Changing a nanobody against a Bacillaceae ABM domain-containing protein

The target was an ABM domain-containing protein from Bacillaceae, or possibly one domain of it: MIRVVAKGRLKPGVRVEDYVILAKELVAETRKEKGCLSYALHEEINDPAILTMIEEWVNEEALEQHNQSVHVLKIVPELRKLRESIEVNIYREVN

The starting binder was a nanobody: ELQLVESGGGLVQAGGSLTVSCAASGFPISGFYLGWSRQAPGKERELVAAITIFDKTNYADTVKGRFTISRDNAKNTLYLQMNSLKPEDTAMYYCAANEPVGNVMRLSDYAYWGQGTQVTVSG

The predicted pose of the binder on its target:
């Protein structure tokens, strides 16, 4: 099981709703993927410019297939245009 | 600010070895696809090596067996070890990074680039 935290900061002047519309399309398509256990957009409670995708994948192969999917290739470049930065951290649970 | 800064280029004799480095700042490299490209004078830039978020490596046929890509996530640094260097390896070498999107060996998928470091191989 692999967990991903993709923390994005919007460019100054970007409307949050423009980002959310695109991100929700990505969420809807991603949740159809067989290896997707969880995929949801989150807002930072104290900073409306910070929007974070929190994800859970059954394994590494599922995440790699997601990264090459039609919806990722279509939507993520448009999200990138709206962000000034992104930080991606990938986790395995420690038991 | 997201930055990539290459170093370690220089002049080396054919058959020799050289390691180039890429220091990243403003983001942790562990979550990114990373690659090395090169551009010889008058030629198009080509991707020569890439490494995935799970450390799977890929190489162009022209360098396979001679070049090794690696990374040190604790130092936030990407490396290219170049062995058995040939005059045709002479080029400006560029570090590249992208969110884990697309094909790790597709040059056009990389969004972030360094300024390059020159490697010159004399025969």
């Amino acid at each position: 099981m692999i967990r991903v935290v993709a923390k994005g900061r919007l460019k100054p002047g970007v409307r949050v709703e423009d980002y959310v519309i695109l991100a929700k399309e990505l969420v809807a398509e991603t949740r159809k993927e067989k290896g997707c256990l969880s995929y949801a957009l989150h807002e930072e409670i104290n900073d409306p410019a910070i929007l974070t995708m929190i994800e859970e994948w059954v394994n590494e192969e599922a995440l790699e297939q997601h990264n090459q999917s039609v919806h990722v290739l279509k939507i993520v470049p448009e999200l990138r245009k709206l962000r000034e930065s992104i930080e991606v951290n990938i986790y395995r649970e420690v038991n | 600010e997201l930055q990539l800064v290459e170093s370690g280029g220089g002049l080396v004799q054919a058959g020799g070895s050289l390691t180039v480095s890429c220091a990243a700042s403003g983001f942790p490299i562990s979550g990114f696809y990373l690659g090395w490209s090169r551009q010889a004078p008058g030629k198009e830039r080509e991707l020569v090596a890439a490494i995935t978020i799970f450390d799977k490596t890929n190489y162009a046929d022209t360098v396979k067996g001679r070049f090794t890509i690696s990374r040190d996530n604790a130092k936030n640094t990407l490396y290219l070890q170049m062995n058995s260097l040939k005059p045709e390896d002479t080029a400006m070498y560029y570090c590249a990074a992208n969110e884990p999107v697309g094909n790790v060996m597709r040059l056009s998928d990389y969004a972030y680039w360094g300024q390059g470091t020159q490697v010159t191989v004399s025969g």

The site spanned target helices, bearing Glu60, Leu63, Glu64, Asn67, Val72, Val76 and Arg80, a loop bearing Arg83, and a strand running from Glu84 to Ile90. Of the nanobody's binding loops, CDR1 met the strand, CDR2 lay between Ile90 and the helical glutamates, and CDR3 reached from Asn67 to the arginines. Residues are numbered sequentially along each chain, not by an antibody scheme. All structures and binding outcomes here were computed predictions, never laboratory measurements. Each variant was made from the best design so far, the incumbent, and compared with it.

The first change, A111Y, replaced a CDR3 alanine that rested against target Arg80. The variant outperformed the start in silico and became the incumbent. Tyr111 lay against the same arginine, probably offering it a broader surface, although binder Phe32 loosened from target Val88.

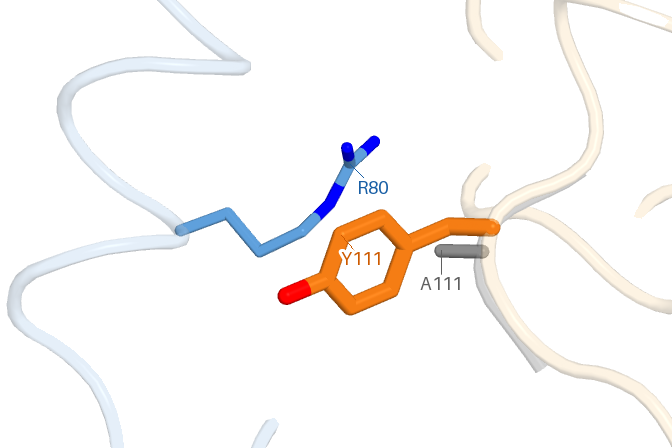
A111Y is shown beside target Arg80, with the old side chain gray, the new one orange and the target blue. The close-ups each come from a single predicted structure, whose polar contacts are dashed; the description keeps to bonds found in a majority of the models.

K56R changed a CDR2 lysine that now only grazed target Glu64. Computed binding stayed about level, and the incumbent remained. Arg56 formed salt bridges with target Glu60 and Glu64, but their benefit may have been offset by the cost of taking charged groups out of water.

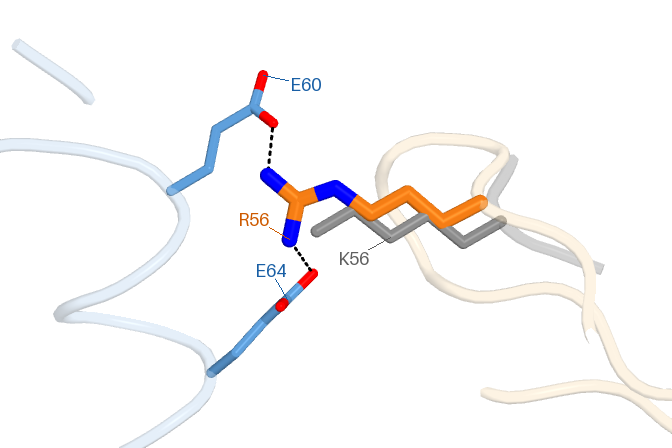
K56R is shown with target Glu60 and Glu64.

In CDR1, Y33T replaced a tyrosine in light contact with target Asn67. The variant came out behind in the prediction and was dropped. Thr33 made no lasting contact with the target, suggesting that the ring had supplied useful reach or support for neighbouring loops.

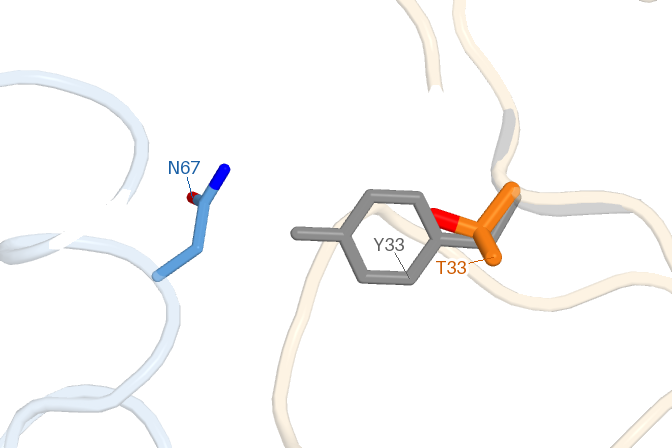
Y33T is shown with target Asn67.

K56E reversed the charge of the lysine that brushed target Glu64. The modelled interaction was essentially unchanged, so lysine stayed. Glu56 sat near the like charge of target Glu60. Together with K56R, this suggested that charge at this position mattered little.

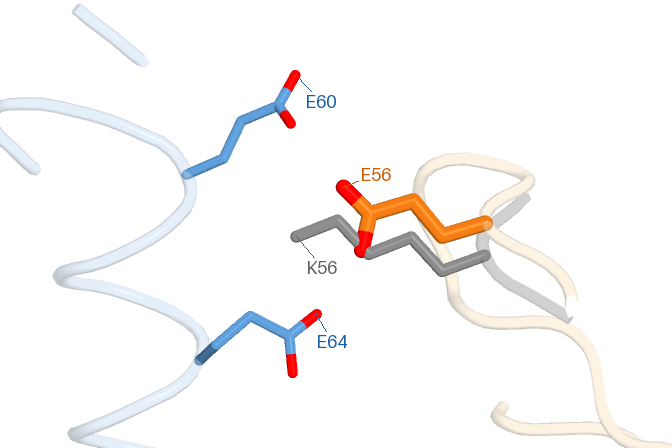
K56E is shown with target Glu60 and Glu64.

G31E, F32S and N98I came together. In CDR1, Gly31 and Phe32 had skimmed target Val88 and Ile86 respectively, while Asn98 in CDR3 had hydrogen-bonded to target Arg80. Computed binding went down sharply, and the set was discarded. The nanobody could not be placed reliably on the target, so there were no new contacts to interpret, and no single change could be blamed.

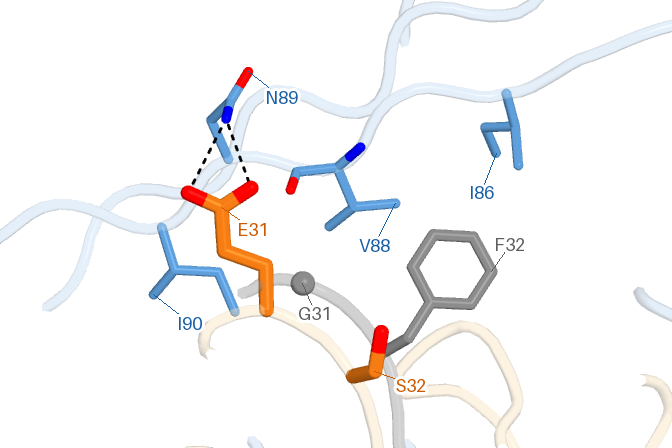
G31E and F32S are shown with target Ile86, Val88, Asn89 and Ile90.

P100H replaced a CDR3 proline whose backbone hydrogen-bonded to target Asn67. It underperformed in silico and was not kept. His100 only brushed Asn67, and binder Glu99 lost its packing against target Ile86, though binder Ile53 gained contact with target Leu63. Proline restricts the backbone, so its removal may have relaxed a useful loop shape.

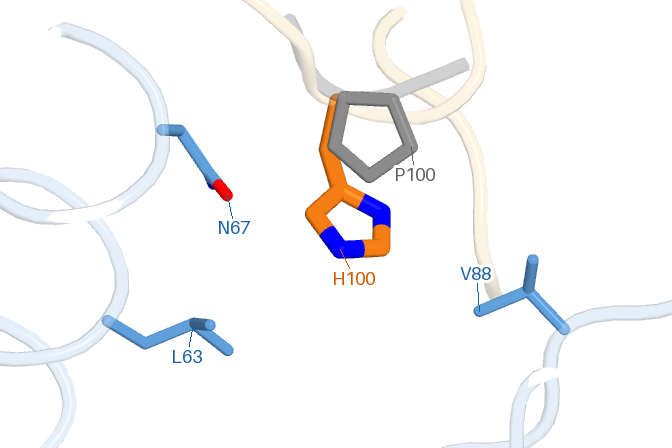
P100H is shown with target Leu63, Asn67 and Val88.

S30H enlarged a CDR1 serine that just reached target Val88. The modelled interaction got stronger, and the change joined A111Y in the incumbent. His30 hydrogen-bonded to target Asn89, while binder Glu99 lost its salt bridge with target Arg80. The longer side chain probably helped by reaching a polar partner on the strand.

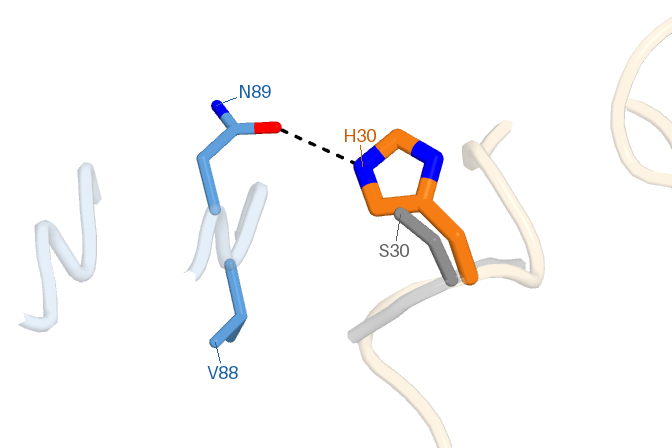
S30H is shown with target Val88 and Asn89.

The next variant combined F32K, G102N and Y112A. Binder Phe32 and Tyr112 had lightly touched target Ile86 and Arg80 respectively, and Gly102 in CDR3 had shared a backbone-to-backbone hydrogen bond with target Asn67. The variant fell far behind in the prediction and was set aside. No dependable binding arrangement emerged. Losing either aromatic ring or the glycine could have contributed.

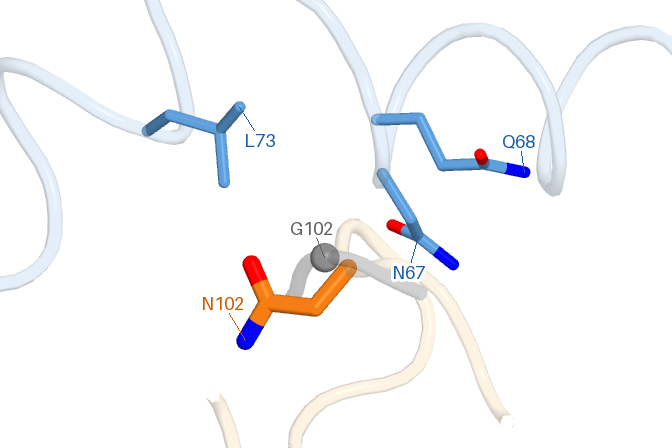
G102N is laid onto the earlier design's pose, with target Asn67, Gln68 and Leu73.

G102Y changed only that glycine, the backbone partner of target Asn67. Computed binding dropped steeply, leaving the incumbent in place. The nanobody's position on the target was uncertain. A tyrosine may have been too bulky where the two backbones approached so closely.

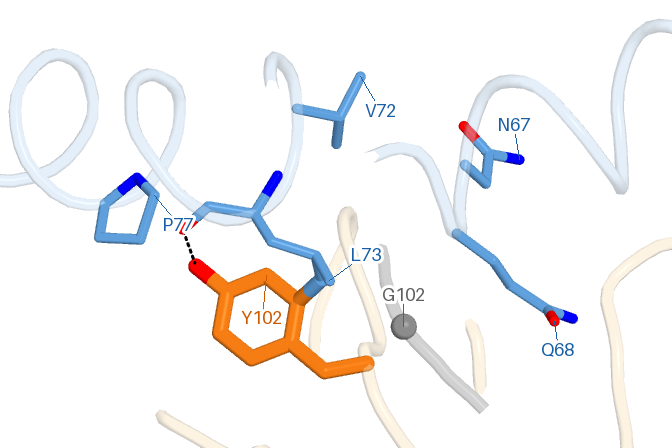
G102Y is shown with target Asn67, Gln68, Val72, Leu73 and Pro77.

G102P put proline at the same point of contact with target Asn67. This variant underperformed heavily in silico and was rejected, again without a trustworthy placement. Proline lacks a backbone amide hydrogen and cannot adopt many of glycine's conformations. Across the replacements tried, the simplest inference was that the loop needed glycine's small size or backbone freedom.

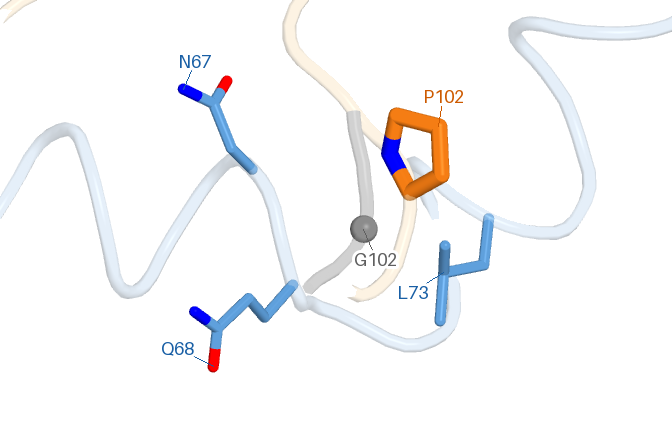
G102P is shown with target Asn67, Gln68 and Leu73.

T52D and I53N altered neighbours in CDR2, where Thr52 had no persistent target contact and Ile53 leaned on target Ile90. The pair came out ahead in the prediction and was carried forward. Asp52 likewise had no steady partner, Asn53 still lay against Ile90, and binder Pro100 now packed against target Val88. The loops may have settled differently, but neither change could be credited alone.

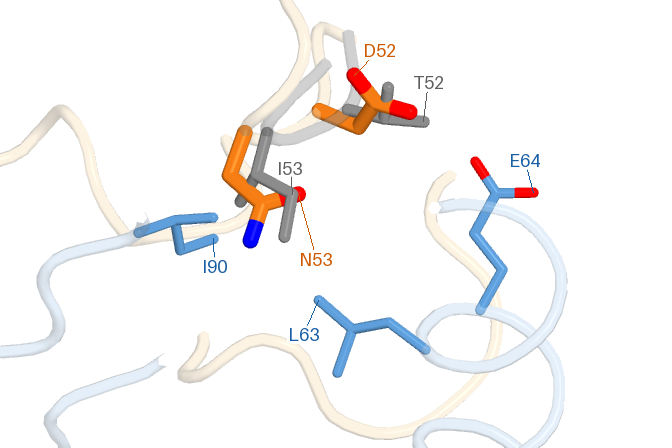
T52D and I53N are shown with target Leu63, Glu64 and Ile90.

P100N replaced the proline now resting on target Val88. The modelled interaction became much weaker, and proline was retained. The variant had no reliable placement on the target. As with histidine, loss of the ring's hold on loop shape was a plausible cause.

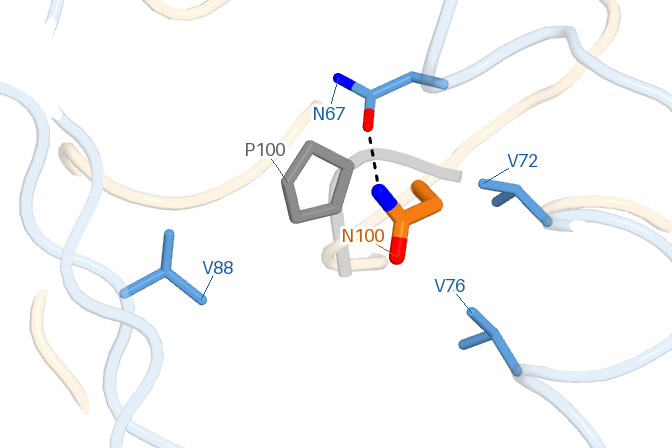
P100N is shown with target Asn67, Val72, Val76 and Val88.

M105L exchanged a CDR3 methionine that had no regular contact with the target. The prediction was about even, and the incumbent stood. Leu105 also found no partner, which probably explained the tolerance, although a salt bridge appeared between binder Lys56 and target Glu60.

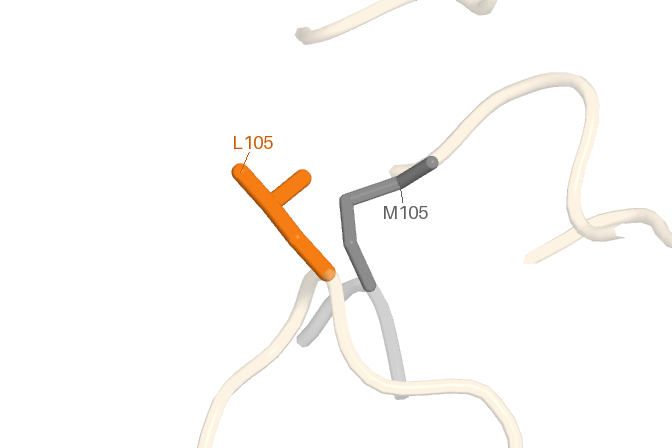
M105L is shown with no target residue near enough to draw.

N53W and Y111E changed binder residues lying against target Ile90 and Arg80 respectively. Computed binding went far down, and neither was kept. Trp53 nevertheless touched target Leu63, Val88 and Ile90, and Glu111 both packed against Arg80 and formed a salt bridge with it. Binder Pro100, however, lost its packing on Val88. The tryptophan may have crowded it out, or the tyrosine's surface may have been missed; the pairing left this unresolved.

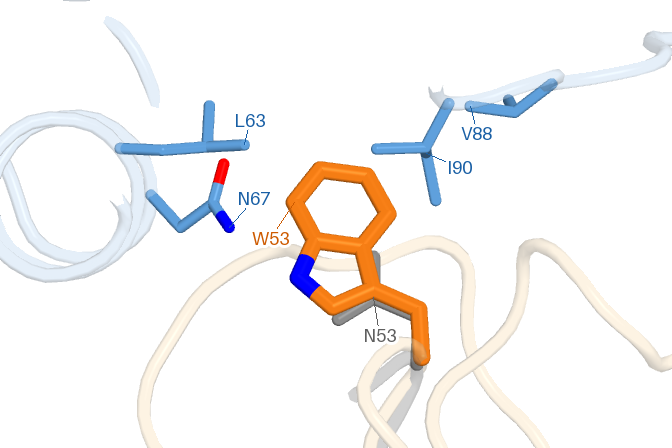
N53W is shown with target Leu63, Asn67, Val88 and Ile90.

D55G, K56R and V104G were tried together. Asp55 in CDR2 and Val104 in CDR3 had no stable target contacts, while Lys56 formed a salt bridge with target Glu64. The variant outperformed the incumbent in silico and replaced it. Arg56 paired with target Glu60 and Glu64, and neither glycine made steady contact. Binder Glu99 shifted its packing from target Ile86 to Val76, binder Asn103 met target Gln68, and binder Asn98 lost its hydrogen bond to target Arg80. Since K56R alone had been neutral earlier, the glycines may have helped the loops adjust, but no variant isolated them.

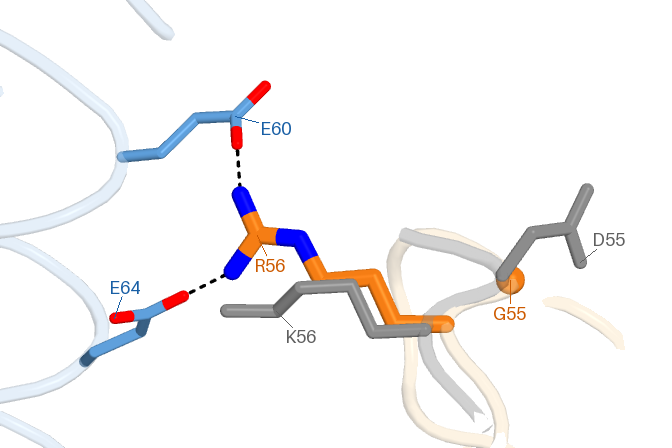
K56R and D55G are shown with target Glu60 and Glu64.

E99D shortened a CDR3 glutamate that lay against target Val76 and formed a salt bridge with target Arg83. The modelled interaction weakened greatly, so glutamate stayed. Asp99 paired with both Arg80 and Arg83 but no longer packed against Val76, and binder Phe32 lost its packing on target Ile86. Glutamate's extra length apparently mattered more than an added charge pair.

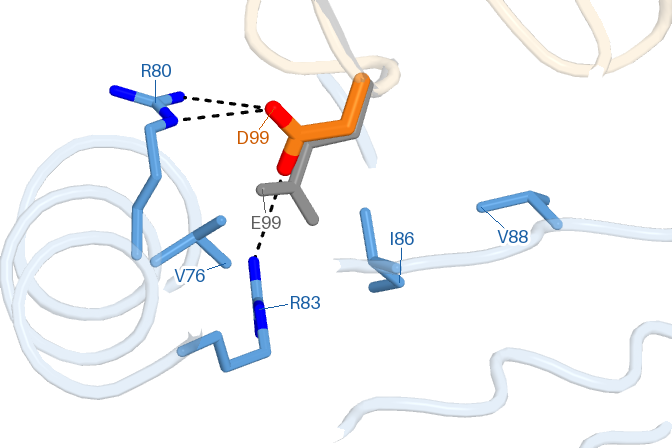
E99D is shown with target Val76, Arg80, Arg83, Ile86 and Val88.

P100Q replaced the proline, which in this incumbent only grazed target Asn67, Val72 and Val88. The variant came out far behind in the prediction and was dropped. Gln100 packed against Asn67 and hydrogen-bonded to it, while binder Glu99 regained a salt bridge with target Arg80 but left Val76. This again suggested that proline's value lay in shaping the loop.

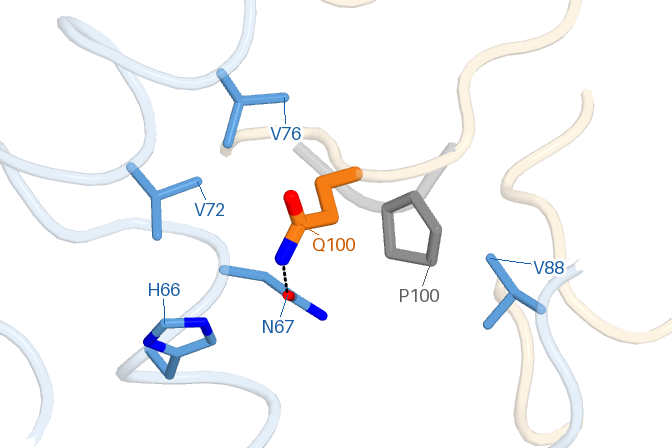
P100Q is shown with target His66, Asn67, Val72, Val76 and Val88.

The best design overall carried S30H, T52D, I53N, D55G, K56R, V104G and A111Y. It far outperformed the start in silico, and its interface was predicted with confidence.

Its sequence was: ELQLVESGGGLVQAGGSLTVSCAASGFPIHGFYLGWSRQAPGKERELVAAIDNFGRTNYADTVKGRFTISRDNAKNTLYLQMNSLKPEDTAMYYCAANEPVGNGMRLSDYYYWGQGTQVTVSG

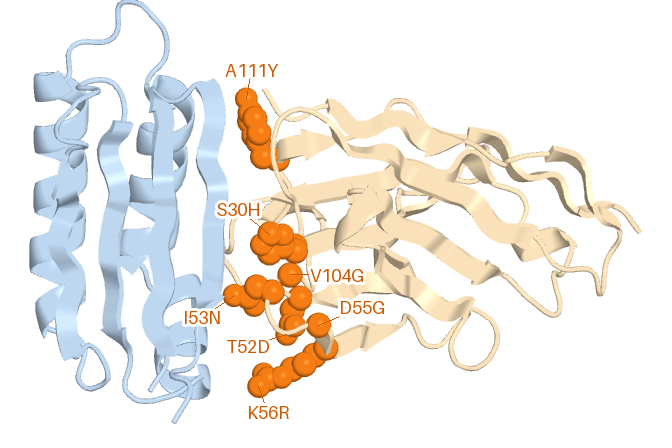
The whole final complex is shown with the target pale blue, the binder pale orange and side chains that differ from the start as orange spheres.

Against this target, the predictions favored a CDR3 that kept its fit along the helices. That meant the longer acid, Glu99, reaching target Val76 and Arg83, a rigid Pro100, and Gly102 bonded to the backbone of target Asn67. Binder Val101 covered target Val72, Leu73 and Val76, though it was never varied, and an aromatic Tyr111 suited target Arg80.

Along the target strand, the favored design set binder Phe27, Pro28 and Phe32 against the stretch from Ser85 to Val88, with His30 hydrogen-bonding to Asn89. Binder Tyr33, preferred over threonine, hydrogen-bonded to target Asn67. In CDR2, Asn53 and Phe54 met target Ile90, with Phe54 also covering Glu60 and Leu63. Binder position 56 tolerated either charge, and Asp52, Asn53, Gly55 and Gly104 were supported only in combination.

The predictions argued against replacing binder Pro100 or Gly102, or shortening Glu99 or Tyr33. They favored preserved loop shape and nonpolar packing over extra salt bridges or hydrogen bonds gained at their expense.